# Editing a nanobody against NusG

The target is the bacterial transcription antitermination protein NusG: MEKSWYVVHTYSGYENKVKTNLEKRVETMGMTDKIFRILVPMEEETEVKNGQKKTAMKKVFPGYVLAEMVMTDDSWYVVRNTPGVTGFVGSTAPIKTDSAAS

The starting nanobody, numbered sequentially along its chain, is: QVQLQESGGGLVQAGGSLRLSCTASGRTSSIVIMGWFRQAPGKDREFVAAIVWSSGSTDNAGSVKGRFTISRDNAKNTVYLQMNSLKPEDTAVYYCAAGDVGHDSIDPISIYWGQGTQVTVSS

Here is the predicted structure of the unmutated complex.
């Protein structure tokens, strides 16, 4: 399968922890050729306080982590079993069926 | 740069329907997610719905589940929000957003916003 972007759903507030844990699991479980970039959707927000500019990063899609990956049974399993992950947004679909699961 | 243009807002009676559109232009090839948000006066911006660009998978906020449907037309780089059974509490400015991952690991994700379209639901 081709490399593509997927949305991993997490418990709200766990996005950065999931990113960190998944990055470690990619290395330890030999997934560096399947799972590439893992990003939390954030945007820079500028506030002015007492005439001073302050910059903060704000989560745009709470509970979302983006993963650039090749979808296989193994890569799906590594992501899905990362603590704090509740699943993929929408369907990883055929993978959730029992028909061809390893 | 990605530009987003919303349309389809307006005044509608409670129980009515509207369909919002958001067309993306510019460098759109690396958009990975699009969604709708809304902001009522005096309230924080609220997530409404999202669609994953590659798969077409969707997610909706609980407050609009069963009433609003997000969809897309990839050929037109357009997402839609079909809003049915509208209630006065749905009154807000509705914003389209796009998450763009670019091509560079140094710039991991950029969020682009439309200027918003007003939806007013009268009782």
């Amino acid at each position: 399968m081709e490399k593509s972007w997927y949305v991993v759903h997490t418990y709200s507030g766990y996005e950065n922890k999931v990113k960190t844990n998944l990055e470690k699991r990619v290395e330890t479980m030999g997934m560096t050729d399947k799972i590439f970039r893992i990003l939390v959707p954030m945007e820079e927000e500028t506030e002015v306080k007492n005439g001073q500019k302050k910059t903060a990063m704000k989560k745009v899609f709470p509970g979302y982590v983006l993963a650039e990956m090749v979808m296989t049974d193994d890569s799906w399993y590594v992501v899905r079993n990362t603590p704090g992950v509740t699943g993929f947004v929408g369907s990883t679909a055929p993978i959730k069926t029992d028909s061809a699961a390893s | 740069q990605v530009q987003l243009q919303e349309s389809g807002g307006g005044l509608v009676q409670a129980g009515g329907s509207l369909r919002l559109s958001c067309t993306a232009s510019g460098r759109t090839s690396s958009i990975v997610i699009m969604g709708w948000f809304r902001q009522a006066p005096g309230k924080d911006r609220e997530f409404v719905a999202a669609i994953v660009w590659s798969s077409g998978s969707t997610d909706n906020a609980g407050s609009v589940k069963g009433r609003f449907t997000i969809s897309r037309d990839n050929a037109k780089n357009t997402v839609y929000l079909q809003m049915n059974s509208l209630k006065p509490e749905d009154t807000a400015v509705y914003y389209c957003a796009a998450g763009d991952v670019g091509h560079d690991s140094i710039d991991p994700i950029s969020i682009y916003w439309g200027q918003g379209t007003q939806v007013t639901v009268s009782s």

All structures and changes in binding described here are computed predictions, not measurements.

## S57->M, D59->W and P108->K

What do S57->M and D59->W in the binder's CDR2 do alongside P108->K in CDR3? Predicted affinity stays about the same, so the starting design is kept. W59 gives up aspartate's hydrogen bond to target Y64 and spreads across target V7, F61, Y64 and V89. M57 only grazes the target, K108 largely loses proline's contact with target L39, and binder I33 and A50 leave target Y64. Gains and losses may cancel.

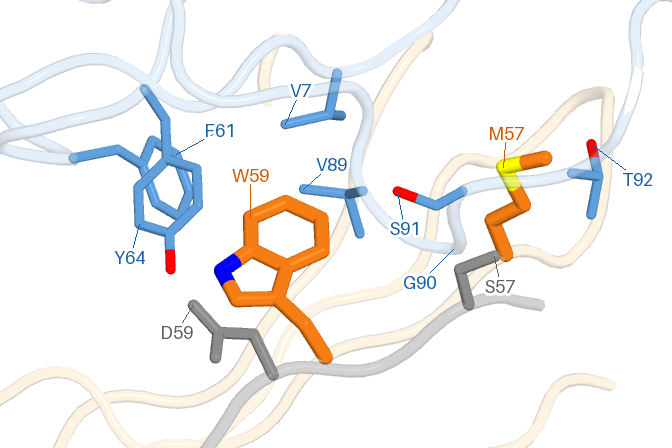
D59->W and S57->M near target F61, Y64 and V89, with old side chains gray, new ones orange and target residues blue. Here and below, any dashes link polar atoms that lie close in one sampled model; the text counts only contacts that most of the models share.

## V32->I and V101->I

Is there room for the extra carbons of V32->I in CDR1 and V101->I in CDR3? This design is predicted to bind worse. Both valines rest on target W5. In the shifted pose both isoleucines reach target I95, but only I101 keeps W5, and binder D59 loses its hydrogen bond to target Y64. Even a little added bulk seems able to disturb contacts elsewhere.

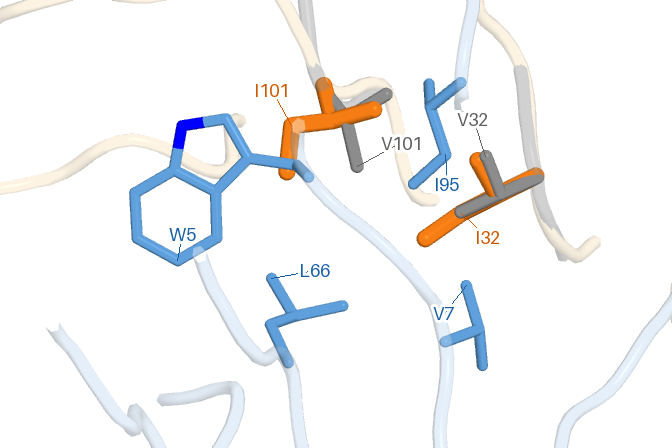
V101->I and V32->I near target W5 and I95, with the old binder laid onto the new pose.

## S105->A

Does removing a CDR3 hydroxyl with S105->A matter? Predicted affinity is essentially unchanged, and the edit is not kept. Serine only brushes target R37 and alanine makes no lasting contact, so the hydroxyl probably contributes little here.

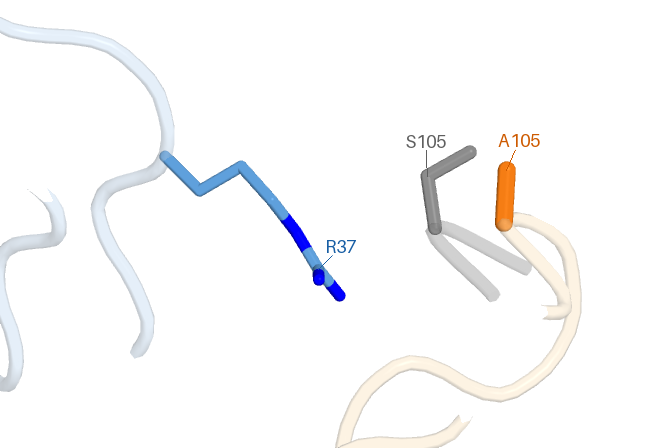
S105->A beside target R37.

## S57->H, G102->T and D104->Y

What about S57->H in CDR2 with G102->T and D104->Y in CDR3? Predicted affinity is higher, making this the best design so far, and all three edits carry forward.

The pose shifts. Where serine skimmed the surface, H57 lies against target H9, Y64 and V89 and hydrogen bonds to Y64, a fitting role for a ring that is both flat and polar. T102 gains a backbone hydrogen bond to target W5, while Y104, like the aspartate before it, hardly meets target R37. The contacts point to H57 and T102, though this design cannot separate the edits.

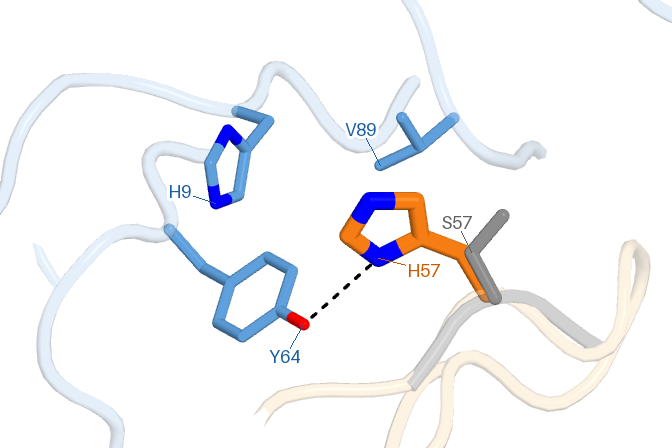
S57->H with target H9, Y64 and V89, with the old binder laid onto the new pose.

## V52->K and H103->Y

How does the binder take V52->K in CDR2 and H103->Y in CDR3? It is predicted to bind far worse, and no reliable pose emerges. In the best design so far, V52 sits against target V7, Y64 and V89, while H103 nestles among target K3, S4, W5 and E68 and hydrogen bonds to E68. A charge on the hydrophobic patch, a larger ring at 103, or both could be responsible.

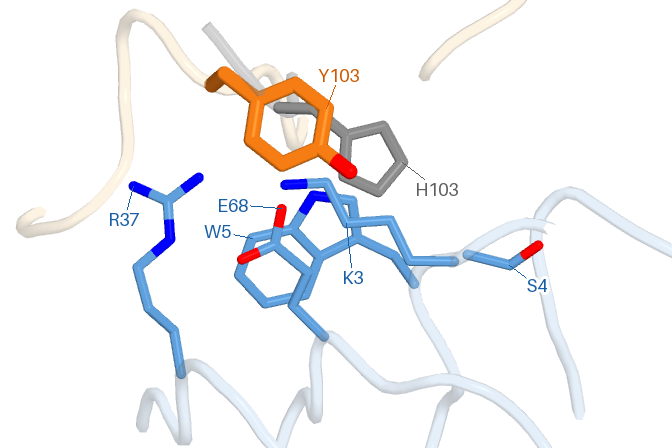
H103->Y laid onto the earlier design's pose, near target K3, S4, W5, R37 and E68.

## I33->P and G99->D

What follows from I33->P in CDR1 and G99->D in CDR3? Predicted affinity is much lower. P33 still meets target F61 and Y64, and D99 reaches target P41, but the pose moves and binder S54 and S55 lose their hydrogen bonds to the target backbone at S91 and V89. Proline may distort its loop, or aspartate's charge may sit poorly in nonpolar surroundings.

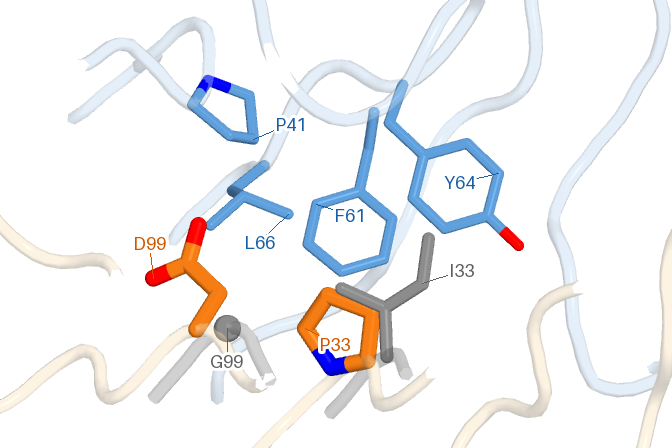
I33->P and G99->D with target P41, F61, Y64 and L66.

## I33->T, H57->F and I111->S

What happens with an edit in each CDR, I33->T, H57->F and I111->S? The result is far lower predicted affinity. The nanobody adopts a different pose, with T33 on target Y77 and F57 among target M29, M31, D74, Y77 and V78. S111 makes no stable contact. Both isoleucines had covered target F61, so small polar replacements plausibly help to undo the original fit.

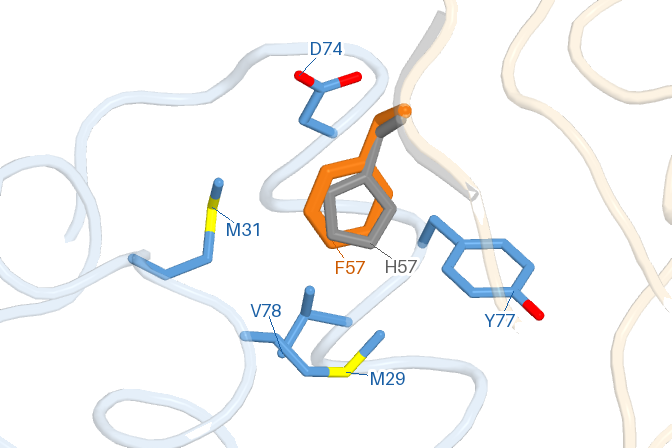
H57->F near target M29, M31 and Y77, with the old binder laid onto the new pose.

## A50->Y

Can CDR2 accommodate A50->Y? The design is predicted to bind much worse, and it cannot be placed on the target with confidence. Alanine's methyl group sits directly against target F61, which suggests that there is no space for a tyrosine ring.

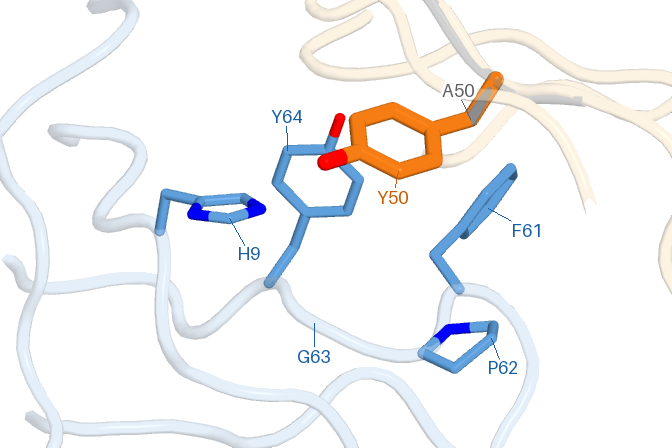
A50->Y laid onto the earlier design's pose, near target F61, P62 and Y64.

## W53->L and G99->A

How do W53->L in CDR2 and G99->A in CDR3 fare? This design is predicted to bind better, and both edits are kept. Glycine scarcely reached target F61, whereas alanine sets a methyl group against the ring, and binder I111 gives up its own F61 contact. Position 53 has no consistent target contact before or after. A99 offers the more visible explanation, but an indirect effect of L53 remains possible.

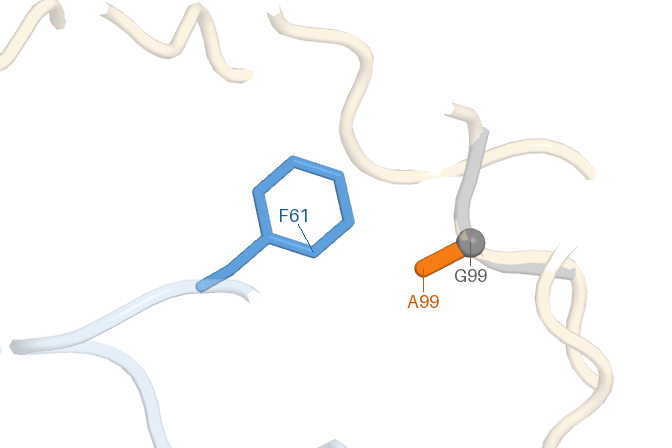
G99->A beside target F61.

## S30->H, V32->Y and P108->F

What comes of adding aromatic rings through S30->H and V32->Y in CDR1 and P108->F in CDR3? Predicted affinity falls sharply. H30 only brushes target D98, and Y32 adds target V7 and I95 to valine's L66 contact. However, P108 had fitted against target W5, R37 and L39, and F108 merely grazes L39. The pose shifts and binder S54, S55 and S105 lose hydrogen bonds, suggesting that the bulk pushes the loops out of place.

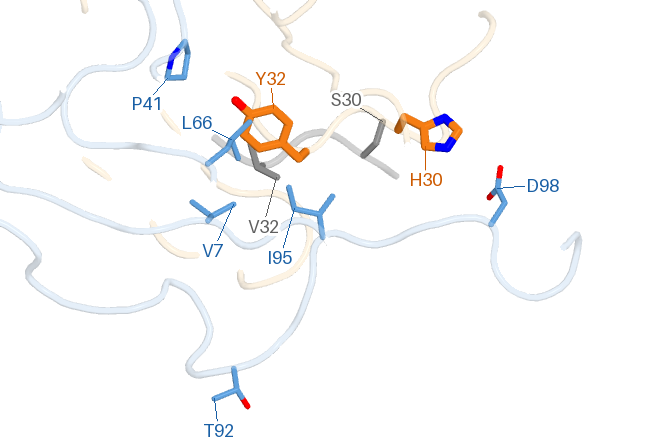
V32->Y and S30->H near target V7, L66, I95 and D98.

## I111->K

Does a positive charge from I111->K suit CDR3? The nanobody is predicted to bind far worse. Lysine keeps the contact with target V60, but the pose moves, binder S54 and T102 lose hydrogen bonds, and binder D59 comes away from target Y64. A branched hydrophobic side chain probably seats this loop better than a long, charged one.

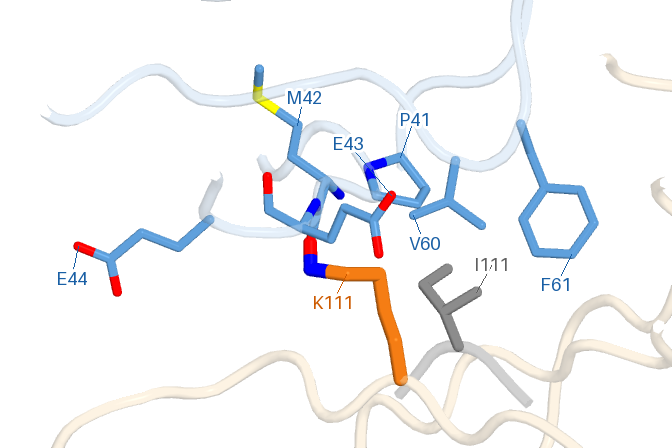
I111->K near target E43, V60 and F61.

## H57->N

Can a smaller polar side chain serve in CDR2, as in H57->N? Predicted affinity is much lower. Asparagine retains target V89 but loses H9 and Y64, including the hydrogen bond to Y64. Binder S54 and S55 also lose their bonds to the target backbone. This lone edit shows that histidine matters here, perhaps because its ring also positions the neighboring serines.

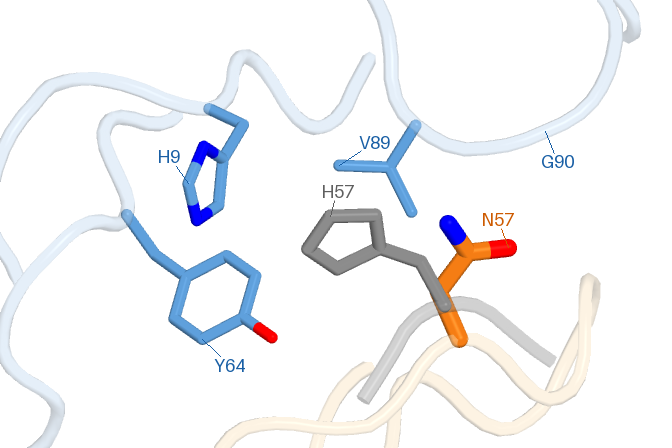
H57->N with target H9, Y64, V89 and G90.

## I33->N and I109->L

What is the effect of I33->N in CDR1 with I109->L in CDR3? The design is predicted to bind far worse and has no dependable pose. I33 had lain against target F61 and Y64, and I109 against target L39 and L66. Putting a polar amide on the aromatic patch is the more drastic change, though either edit could contribute.

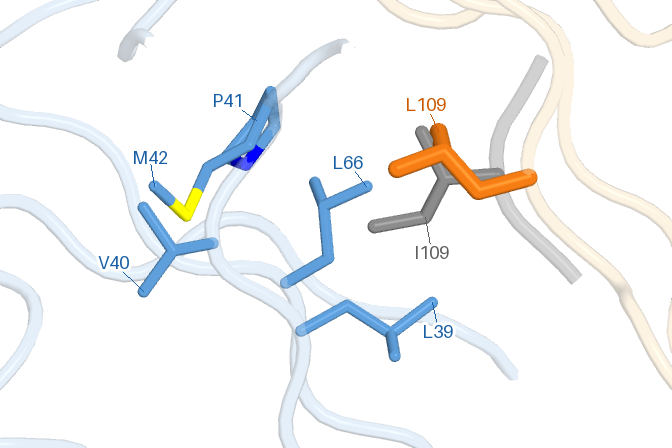
I109->L near target L39, P41 and L66.

## H57->D and I109->L

And if I109->L is paired with H57->D in CDR2? Predicted affinity is lower than for the best design so far. Like asparagine, D57 keeps only target V89, and the hydrogen bonds from binder S54 and S55 disappear. L109 trades target L39 and L66 for P41. The repeated losses implicate the missing histidine ring, but leucine's share is unknown.

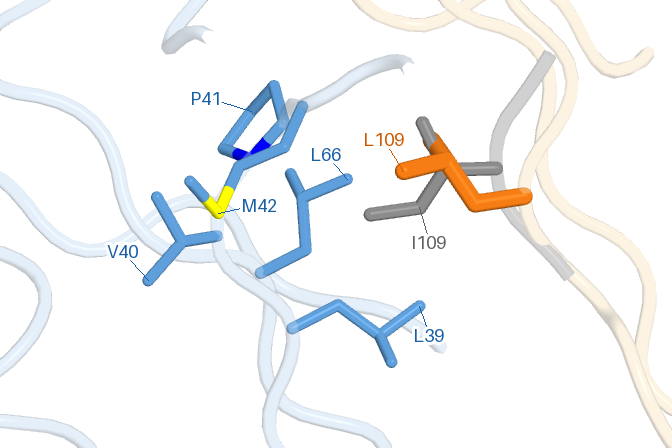
I109->L beside target L39, V40, P41, M42 and L66.

## S110->R

What does S110->R do in CDR3? The design is predicted to bind better and becomes the best design so far. Neither serine nor arginine holds a contact with the target, so the contacts do not explain the gain.

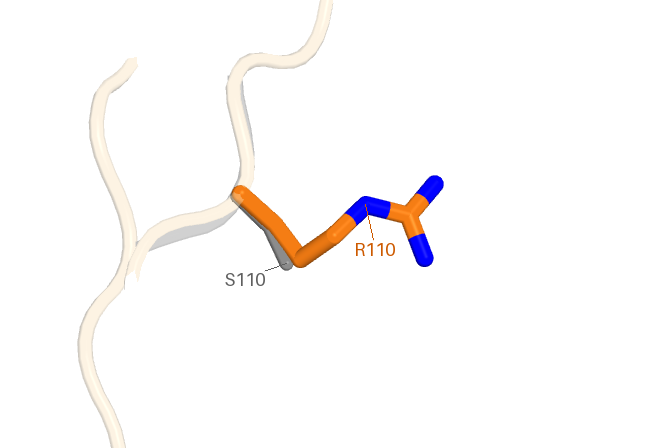
S110->R, with no target residue close enough to be drawn.

## I111->P

How does CDR3 respond to I111->P? Predicted affinity drops a long way. Proline keeps target V60 and adds E43, which also forms a salt bridge with binder R45. Meanwhile, binder T102 loses its backbone hydrogen bond to target W5, H103 leaves target K3, and V32 leaves target L66. Proline's constrained backbone may reshape the loop at a cost that outweighs the new contacts.

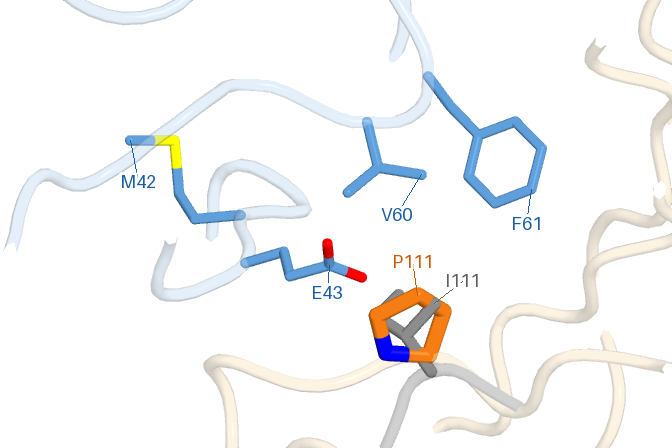
I111->P with target M42, E43, V60 and F61.

## A98->I and H103->N

Where do A98->I and H103->N in CDR3 lead? This design is predicted to bind worse. Position 98 only skims target F61 with either side chain. N103 keeps target I95 but loses histidine's contacts with target K3, S4, W5, R37 and E68, and binder T102 loses its backbone bond to W5. The smaller amide probably cannot fill this site, although I98 may also play a part.

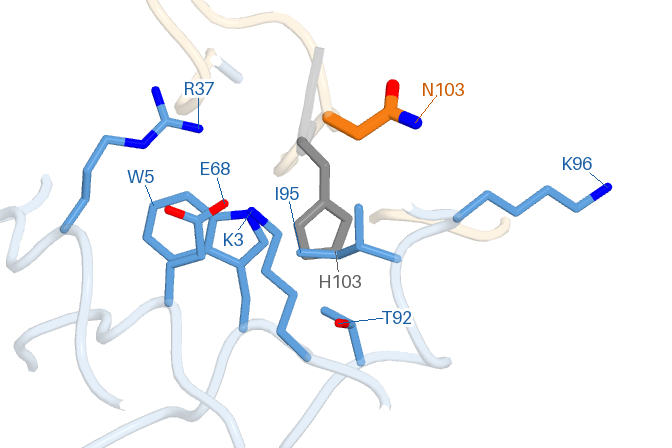
H103->N near target K3, W5, R37, E68 and I95.

## The final design

The best design overall carries W53->L, S57->H, G99->A, G102->T, D104->Y and S110->R: QVQLQESGGGLVQAGGSLRLSCTASGRTSSIVIMGWFRQAPGKDREFVAAIVLSSGHTDNAGSVKGRFTISRDNAKNTVYLQMNSLKPEDTAVYYCAAADVTHYSIDPIRIYWGQGTQVTVSS

It is predicted to bind far better than the starting nanobody, and its interface is modelled with confidence.

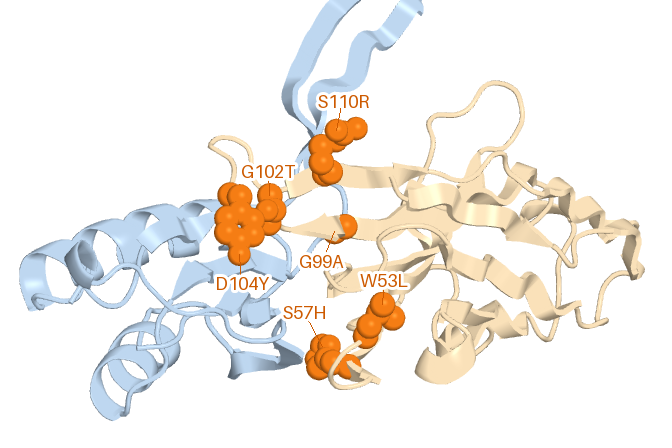
The whole final complex, with the target pale blue, the binder pale orange and side chains that differ from the start as orange spheres.

## What NusG wants from a binder

The predictions favor closely fitting hydrophobic side chains over target V7, V60, F61, Y64 and V89. On the binder, that means branched residues at I33, V52 and I111 and small ones at A50 and A99, supported by framework F37 and W113. Binder V32, P108 and I109 extend this cover to target L39 and L66.

They also favor histidines that combine ring contacts with hydrogen bonds: binder H57 at target Y64, and binder H103 at target W5 and E68. Hydrogen bonds involving the backbone, made by binder S54, S55 and T102, appear worth protecting, since their loss repeatedly accompanies lower predicted affinity. Arginine is favored at binder position 110 without any evident contact.

The clearest things to avoid in the binder are a large ring at 50, asparagine at 57, and lysine or proline at 111. Combined edits also caution, less directly, against polar residues or proline at 33, charges at 52 and 99, extra bulk at 32 and 108, and replacing H103.